Editing a minibinder against a DUF971 protein

The target is a DUF971 domain-containing protein from a Chloroflexota bacterium, possibly just one domain of it: MEITWEDGSKSTYTGEQLRWACPCAECRGEAGMQGRLARVQTLSPAELRVHDVTLVGQYALQIAFESGHATGIYTFSLLKRLMA

The starting binder, our first working design, has 70 residues: QLWRLRLPLRNKRGDIYIMEIFRIDASSGRFRLRVFSERDGTERKIYEGDYADAAEVNAARRAFRDLIEQ

The binder's first strand pairs with the target backbone from Glu2 to Glu6, laying side chains over a hydrophobic patch that includes target Met1, Val53 and Leu61. The binder's helix follows a second target strand, from His51 to Leu55. Structures and binding effects here are model predictions, so experiments might show otherwise.

Trial 1 is p.Gln1Tyr/p.Leu2Asn/p.Leu5Phe/p.Gly29Ala. Binder Leu5 rests against target Met1, Ile3 and Leu61, while the other three, all in loops, hydrogen-bond to target Glu6 or Gln58. The prediction classes this mutant as affinity-reducing. The new Phe5 trades target Ile3 for Val53, and nearby strand residues lose contacts, suggesting that the ring crowds them.

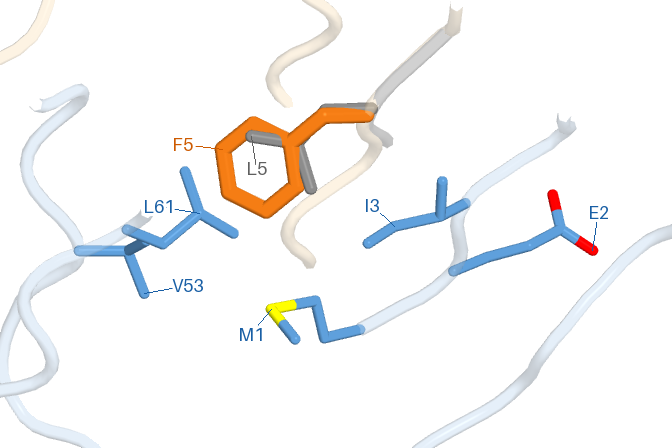
The p.Leu5Phe edit, old side chain gray and new orange, with target Met1, Ile3, Val53 and Leu61 in blue. Each close-up shows one of several predicted models, with close polar atoms joined by dashes; some don't hold up in repeat predictions, and the text doesn't count them.

Trial 2 is p.Leu2Asn/p.Trp3Val/p.Pro8Leu/p.Asn58Tyr. Binder Trp3 covers target Trp5, Leu55 and Phe76, and Asn58 on the binder's helix hydrogen-bonds to the target's Leu55 backbone. Once these edits are made, the predicted interaction is severely undermined. The binder cannot be placed reliably, so lost hydrophobic cover and a broken hydrogen bond are only possible causes.

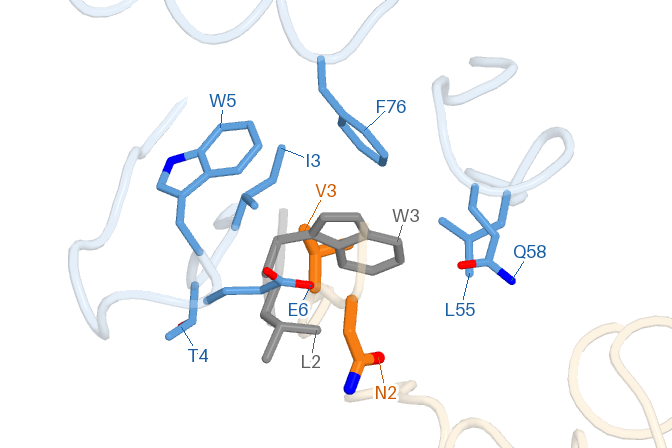
The p.Trp3Val/p.Leu2Asn edits with target Trp5, Glu6, Leu55 and Phe76.

Trial 3 is p.Arg23Asp/p.Gly29Asn/p.Asn58Met/p.Arg65Asn. Binder Arg23 and Gly29 hydrogen-bond to target Gln58, and binder Arg65 forms a salt bridge from the helix to target Asp52. Relative to the working design, the edits are predicted to disfavor complex formation. Those links disappear, and binder Met58 touches target Leu55 without bonding to its backbone. The helix probably needs its polar anchors.

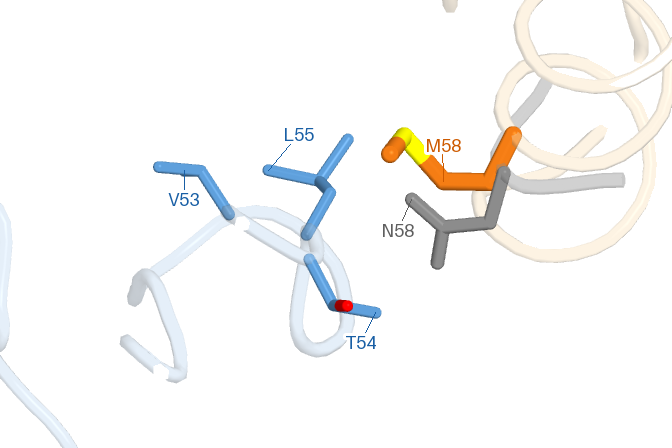
The p.Asn58Met edit with target Val53, Thr54 and Leu55.

Trial 4 is p.Trp3Leu/p.Leu7Trp/p.Lys12Arg/p.Gly29Pro. Binder Leu7, along the strand from Trp3, touches target Met1 and Val53, while binder Lys12 has no lasting contact. Against the target, this form is predicted to perform on a par with the working design, and it is not kept. The new Trp7 retains both partners, and binder Leu3 pairs backbones with target Thr4. That may offset the lost packing at position 3 and the missing Gly29 bond.

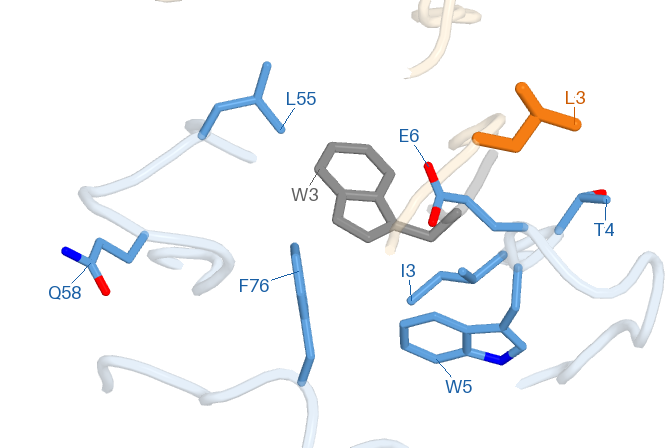
The p.Trp3Leu edit with target Thr4, Trp5, Leu55 and Phe76.

Trial 5 is p.Leu5Asn/p.Phe31Tyr/p.Ala54Val/p.Arg61Lys. Binder Leu5 sits on the hydrophobic patch, while binder Phe31, on the third strand, leans on target Leu55 and Gln58. The predicted classification is affinity-reducing. Binder Lys61 preserves arginine's salt bridge to target Asp52, but the new Asn5 only skims the patch. A polar amide is probably a poor substitute for leucine there.

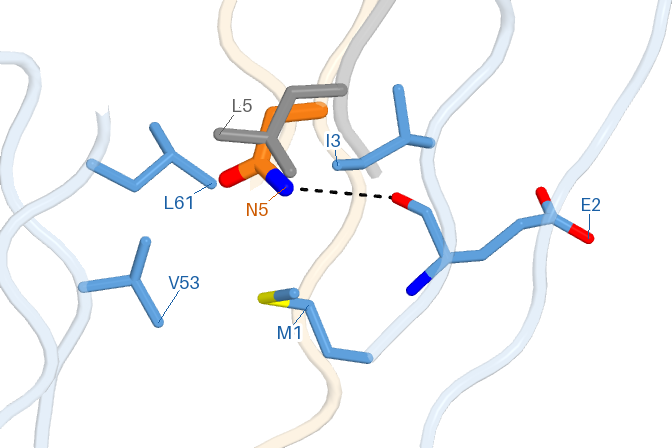
The p.Leu5Asn edit with target Met1, Ile3, Val53 and Leu61.

Trial 6, p.Gln1Lys/p.Leu2Asn/p.Leu5His/p.Phe31Gln, changes two residues bonded to target Glu6 and two that cover target Leu61 and Leu55. With these edits, the modelled interaction is greatly weakened. No dependable arrangement emerges, perhaps because three hydrophobic side chains turn polar together.

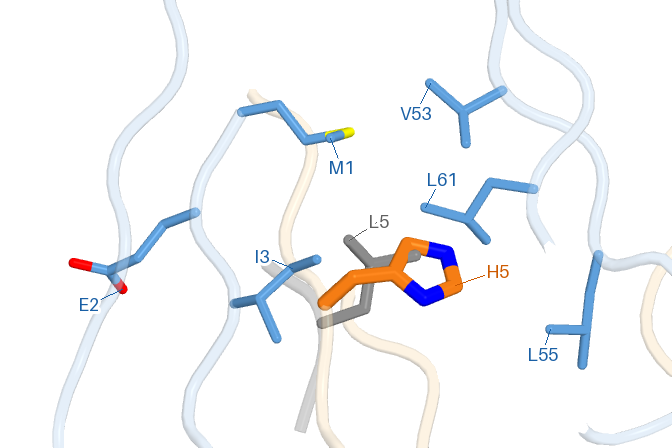
The p.Leu5His edit with target Met1, Ile3 and Leu61.

Trial 7 is p.Leu2Tyr/p.Arg6Tyr/p.Phe31Tyr/p.Arg61Ala. Binder Arg6 and Arg61 form salt bridges with target Glu2 and Asp52, respectively. Compared with the working design, the set seems in the model to strongly disfavor complex formation. The binder's position is uncertain, but removing positive charges opposite two acids plausibly contributes.

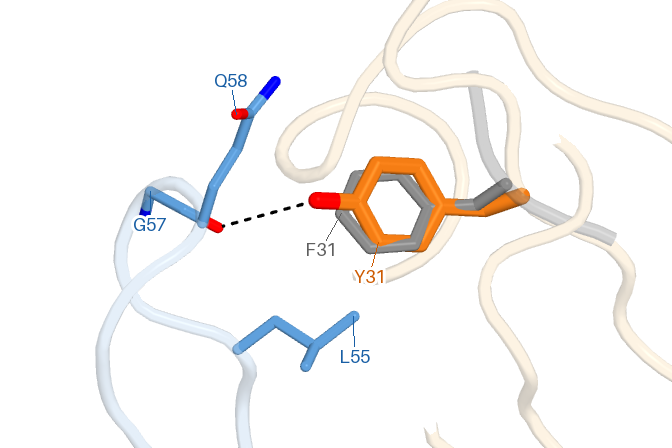
The p.Phe31Tyr edit with target Leu55, Gly57 and Gln58.

Trial 8, p.Trp3Tyr/p.Leu5Glu/p.Leu7Tyr/p.Arg65Ala, replaces three strand residues facing hydrophobic target surface and an arginine paired with target Asp52. This form is expected to perform far worse than the working design. Its contacts are unresolved, though burying a charged glutamate at position 5 would likely be costly.

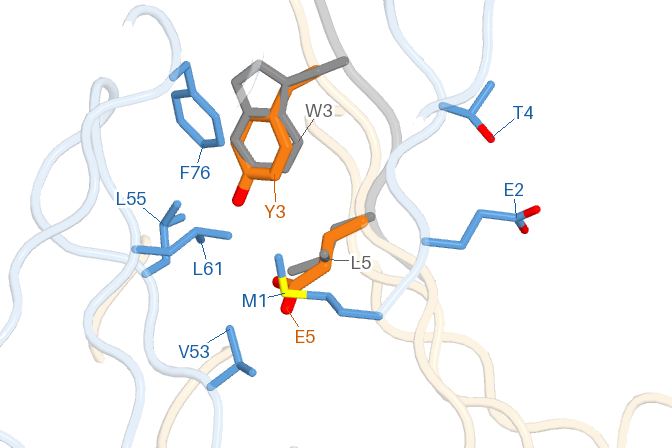
The p.Trp3Tyr/p.Leu5Glu edits with target Met1, Leu55, Leu61 and Phe76.

Trial 9 is p.Gln1His/p.Leu2Glu/p.Pro8Tyr/p.Arg65Val. The binder's first two residues hold target Glu6, its Pro8 grazes target Met1, and its Arg65 engages target His51 and Asp52. The mutant is computed to be affinity-reducing. Binder Glu2 keeps leucine's contacts, but His1 loses a hydrogen bond and Val65 has no steady partner. As in trial 3, a lost helix anchor may matter.

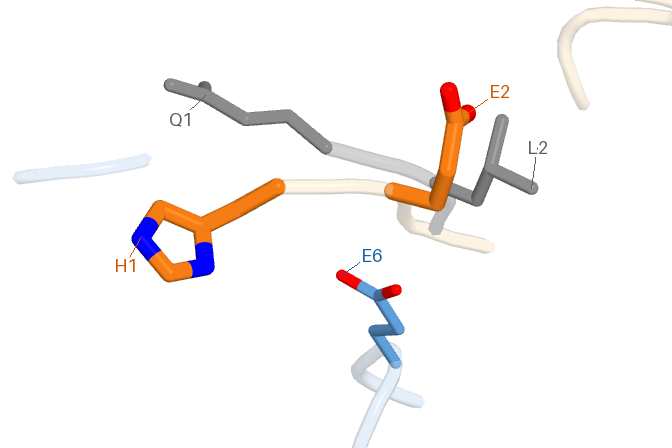
The p.Leu2Glu/p.Gln1His edits with target Glu6.

Trial 10 is p.Trp3Met/p.Leu5Tyr/p.Gly29Gln/p.Asn58Leu. The first two positions supply the strand's hydrophobic packing, and the others hydrogen-bond to target Gln58 and Leu55. Once they are changed, the predicted interaction is sharply undermined. There is no trustworthy structure, but tyrosine may crowd position 5, and a leucine side chain cannot hydrogen-bond as asparagine does.

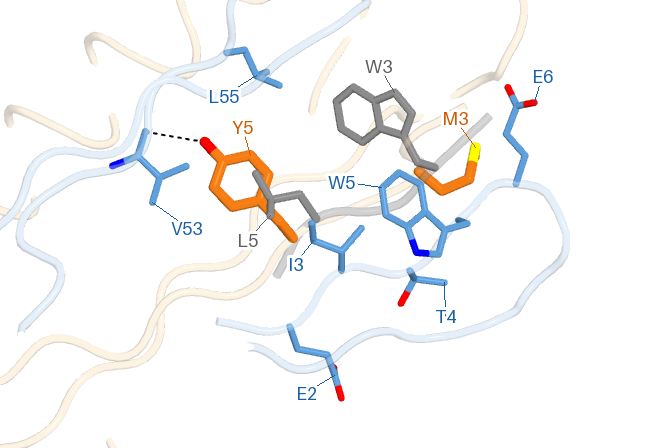
The p.Leu5Tyr/p.Trp3Met edits with target Ile3, Trp5, Val53 and Leu55.

Trial 11 is p.Leu5Phe/p.Leu7Gln/p.Arg62Val/p.Arg65Glu. Both leucines touch target Met1, and both arginines pair with target Asp52. Relative to the working design, complex formation is predicted to be heavily disfavored. The binder finds no clear placement. Its new Glu65 might repel the aspartate, adding to poorer packing along the strand.

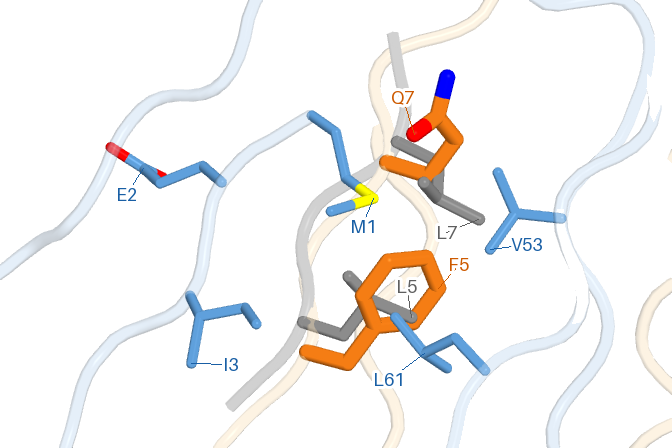
The p.Leu5Phe/p.Leu7Gln edits with target Met1, Val53 and Leu61.

Trial 12 is p.Leu2Arg/p.Arg6Ile/p.Leu7Glu/p.Gly29Arg. Binder Arg6 pairs with target Glu2, and binder Leu7 lies on target Met1 and Val53. Against the target, this form is predicted to fare much worse than the working design. The geometry is unsettled, but an acid at position 7 probably suits those nonpolar neighbors badly.

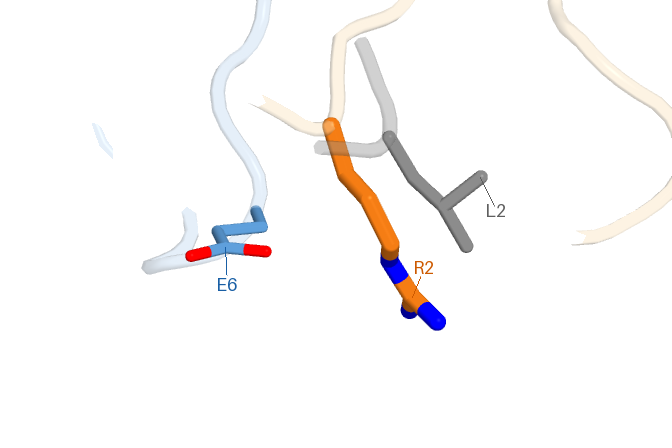
The p.Leu2Arg edit with target Glu6.

Trial 13 is p.Leu2Pro/p.Arg4Tyr/p.Leu7Ala/p.Asn58His. Binder Leu2 and Arg4 pair backbones with target Glu6 and Thr4. The prediction classes the mutant as strongly affinity-reducing, with no reliable bound structure. Proline lacks a backbone amide hydrogen and could disturb the pairing, while alanine may leave the patch underfilled.

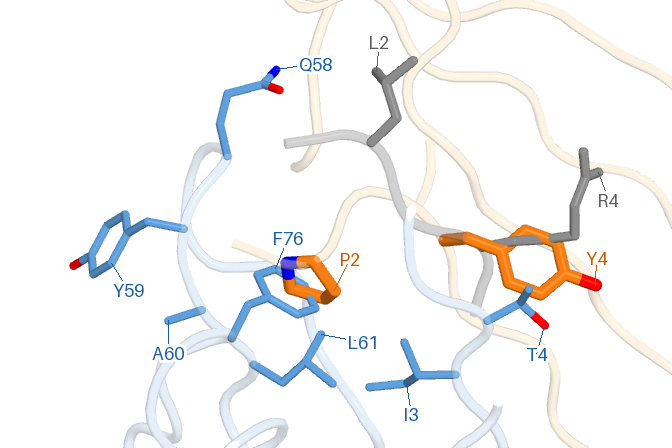
The p.Leu2Pro/p.Arg4Tyr edits, laid onto the working design's pose, with target Ile3, Thr4 and Phe76.

Trial 14 is p.Pro8Ser/p.Asn58Arg/p.Arg61Gln/p.Arg62Lys. The three helix residues grip target Asp52 through Leu55. With these edits made, the modelled interaction is much weaker. Binder Arg58 and Gln61 still bond to the target backbone, but positions 61 and 62 lose their salt bridges to target Asp52. Backbone bonds alone seem insufficient here.

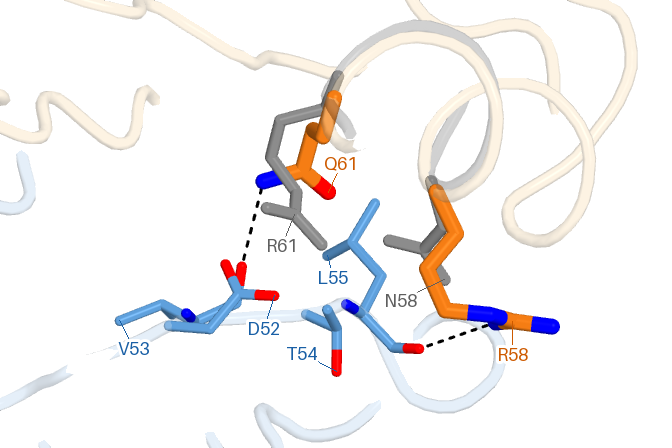
The p.Asn58Arg/p.Arg61Gln edits with target Asp52 through Leu55.

Trial 15 is p.Trp3Tyr/p.Arg23Ser/p.Gly29Ala/p.Phe31His. All four original residues touch target Leu55 or Gln58. Relative to the working design, the edits are expected to disfavor complex formation. Binder Tyr3 misses target Trp5, while the new Ser23, Ala29 and His31 make little or no contact. Thinner cover over target Leu55 is one likely cost.

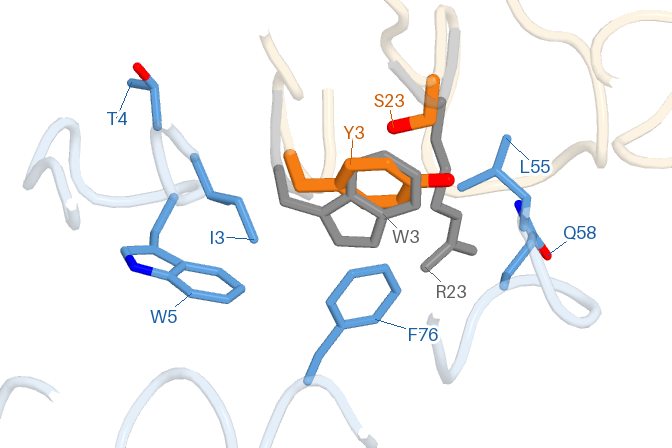
The p.Trp3Tyr/p.Arg23Ser edits with target Trp5, Leu55, Gln58 and Phe76.

Trial 16 is p.Trp3Leu/p.Leu7Phe/p.Arg61Lys/p.Glu69Leu. Binder Trp3 and Leu7 cover hydrophobic surface, Arg61 holds target Asp52 and Val53, and binder Glu69 has no steady partner. This form is predicted to perform better than the working design, and all four edits carry forward. Binder Leu3 pairs backbones with target Thr4, and binder Leu2 now lies against target Ile3 and Phe76. The new Phe7 adds contact with target Asp52, while Lys61 keeps arginine's bonds and also hydrogen-bonds to target Thr54. Closer fit along both target strands may explain the gain, though no edit is isolated: Leu3 appeared in a neutral trial and Lys61 in a losing one.

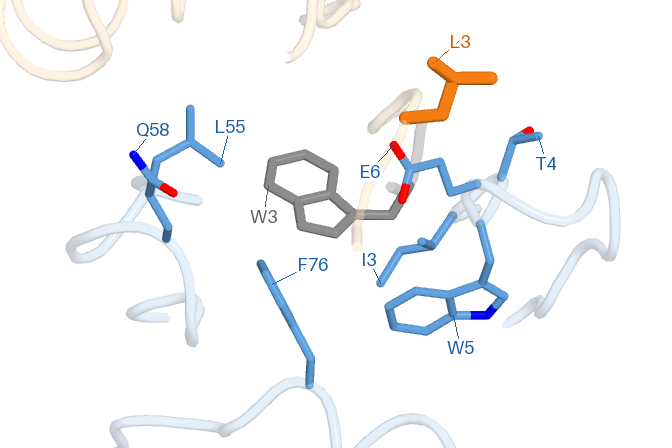
The p.Trp3Leu edit with target Ile3, Thr4, Glu6 and Phe76.

Trial 17 is p.Leu9Val/p.Met19Phe/p.Phe22Ser/p.Arg65His. In the updated working design, Leu9 touches target His51, Arg65 bonds to target His51 and Asp52, and positions 19 and 22 make no lasting contact. The predicted classification is affinity-enhancing, and these edits are kept too. Binder His65 gives up the salt bridge but still lies against both partners and bonds to the target's His51 backbone. Binder Leu69 settles against that histidine, and binder Leu3 reaches target Trp5. Better packing may outweigh the lost charge, but the contacts do not explain any role for positions 19 and 22.

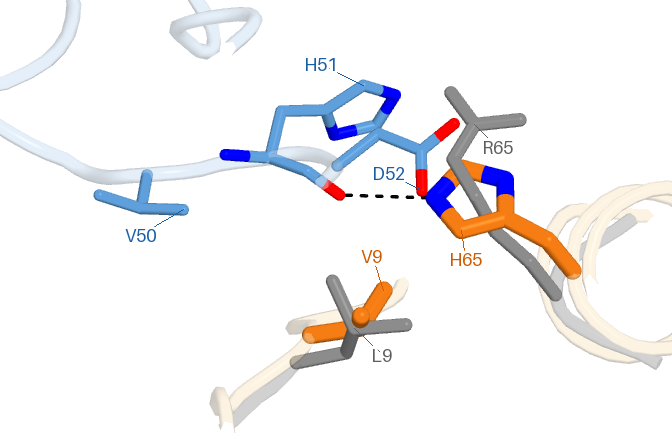
The p.Arg65His/p.Leu9Val edits with target Val50, His51 and Asp52.

The best design combines trials 16 and 17 and is predicted to bind far better than the start: QLLRLRFPVRNKRGDIYIFEISRIDASSGRFRLRVFSERDGTERKIYEGDYADAAEVNAAKRAFHDLILQ

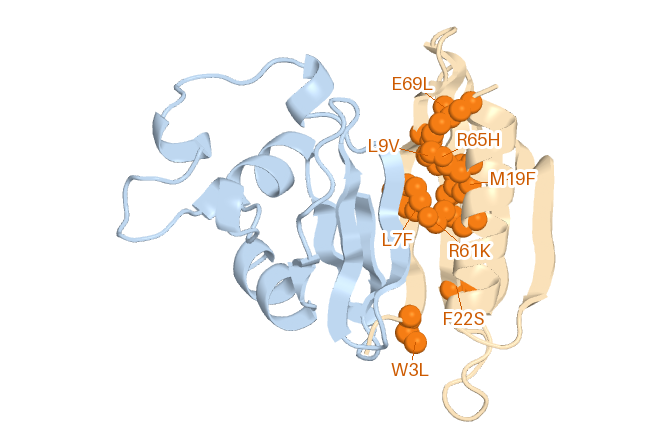
The final complex, with the target pale blue, the binder pale orange and side chains that differ from the start as orange spheres.

The predictions favor a binder that pairs its first strand with target Glu2 through Glu6 and covers the adjoining surface with hydrophobic side chains: leucines at 2, 3 and 5, and phenylalanine at 7. Binder Phe31 adds cover over target Leu55. Every set replacing binder Leu5 or Phe31 fares worse, even with aromatic substitutes, although those edits never come alone.

On the helix, the predictions favor side chains that hydrogen-bond to the target's exposed backbone: Asn58 to target Leu55, Lys61 to target Val53, and His65 to target His51, with binder Leu69 alongside. A positive charge near target Asp52 looks valuable, and Lys61 supplies it. The changes to avoid appear to be polar or bulkier residues at binder position 5, small or strongly polar ones at 7, substitutes for Asn58, neutral residues at 61, and side chains at 65 that lose touch with the target.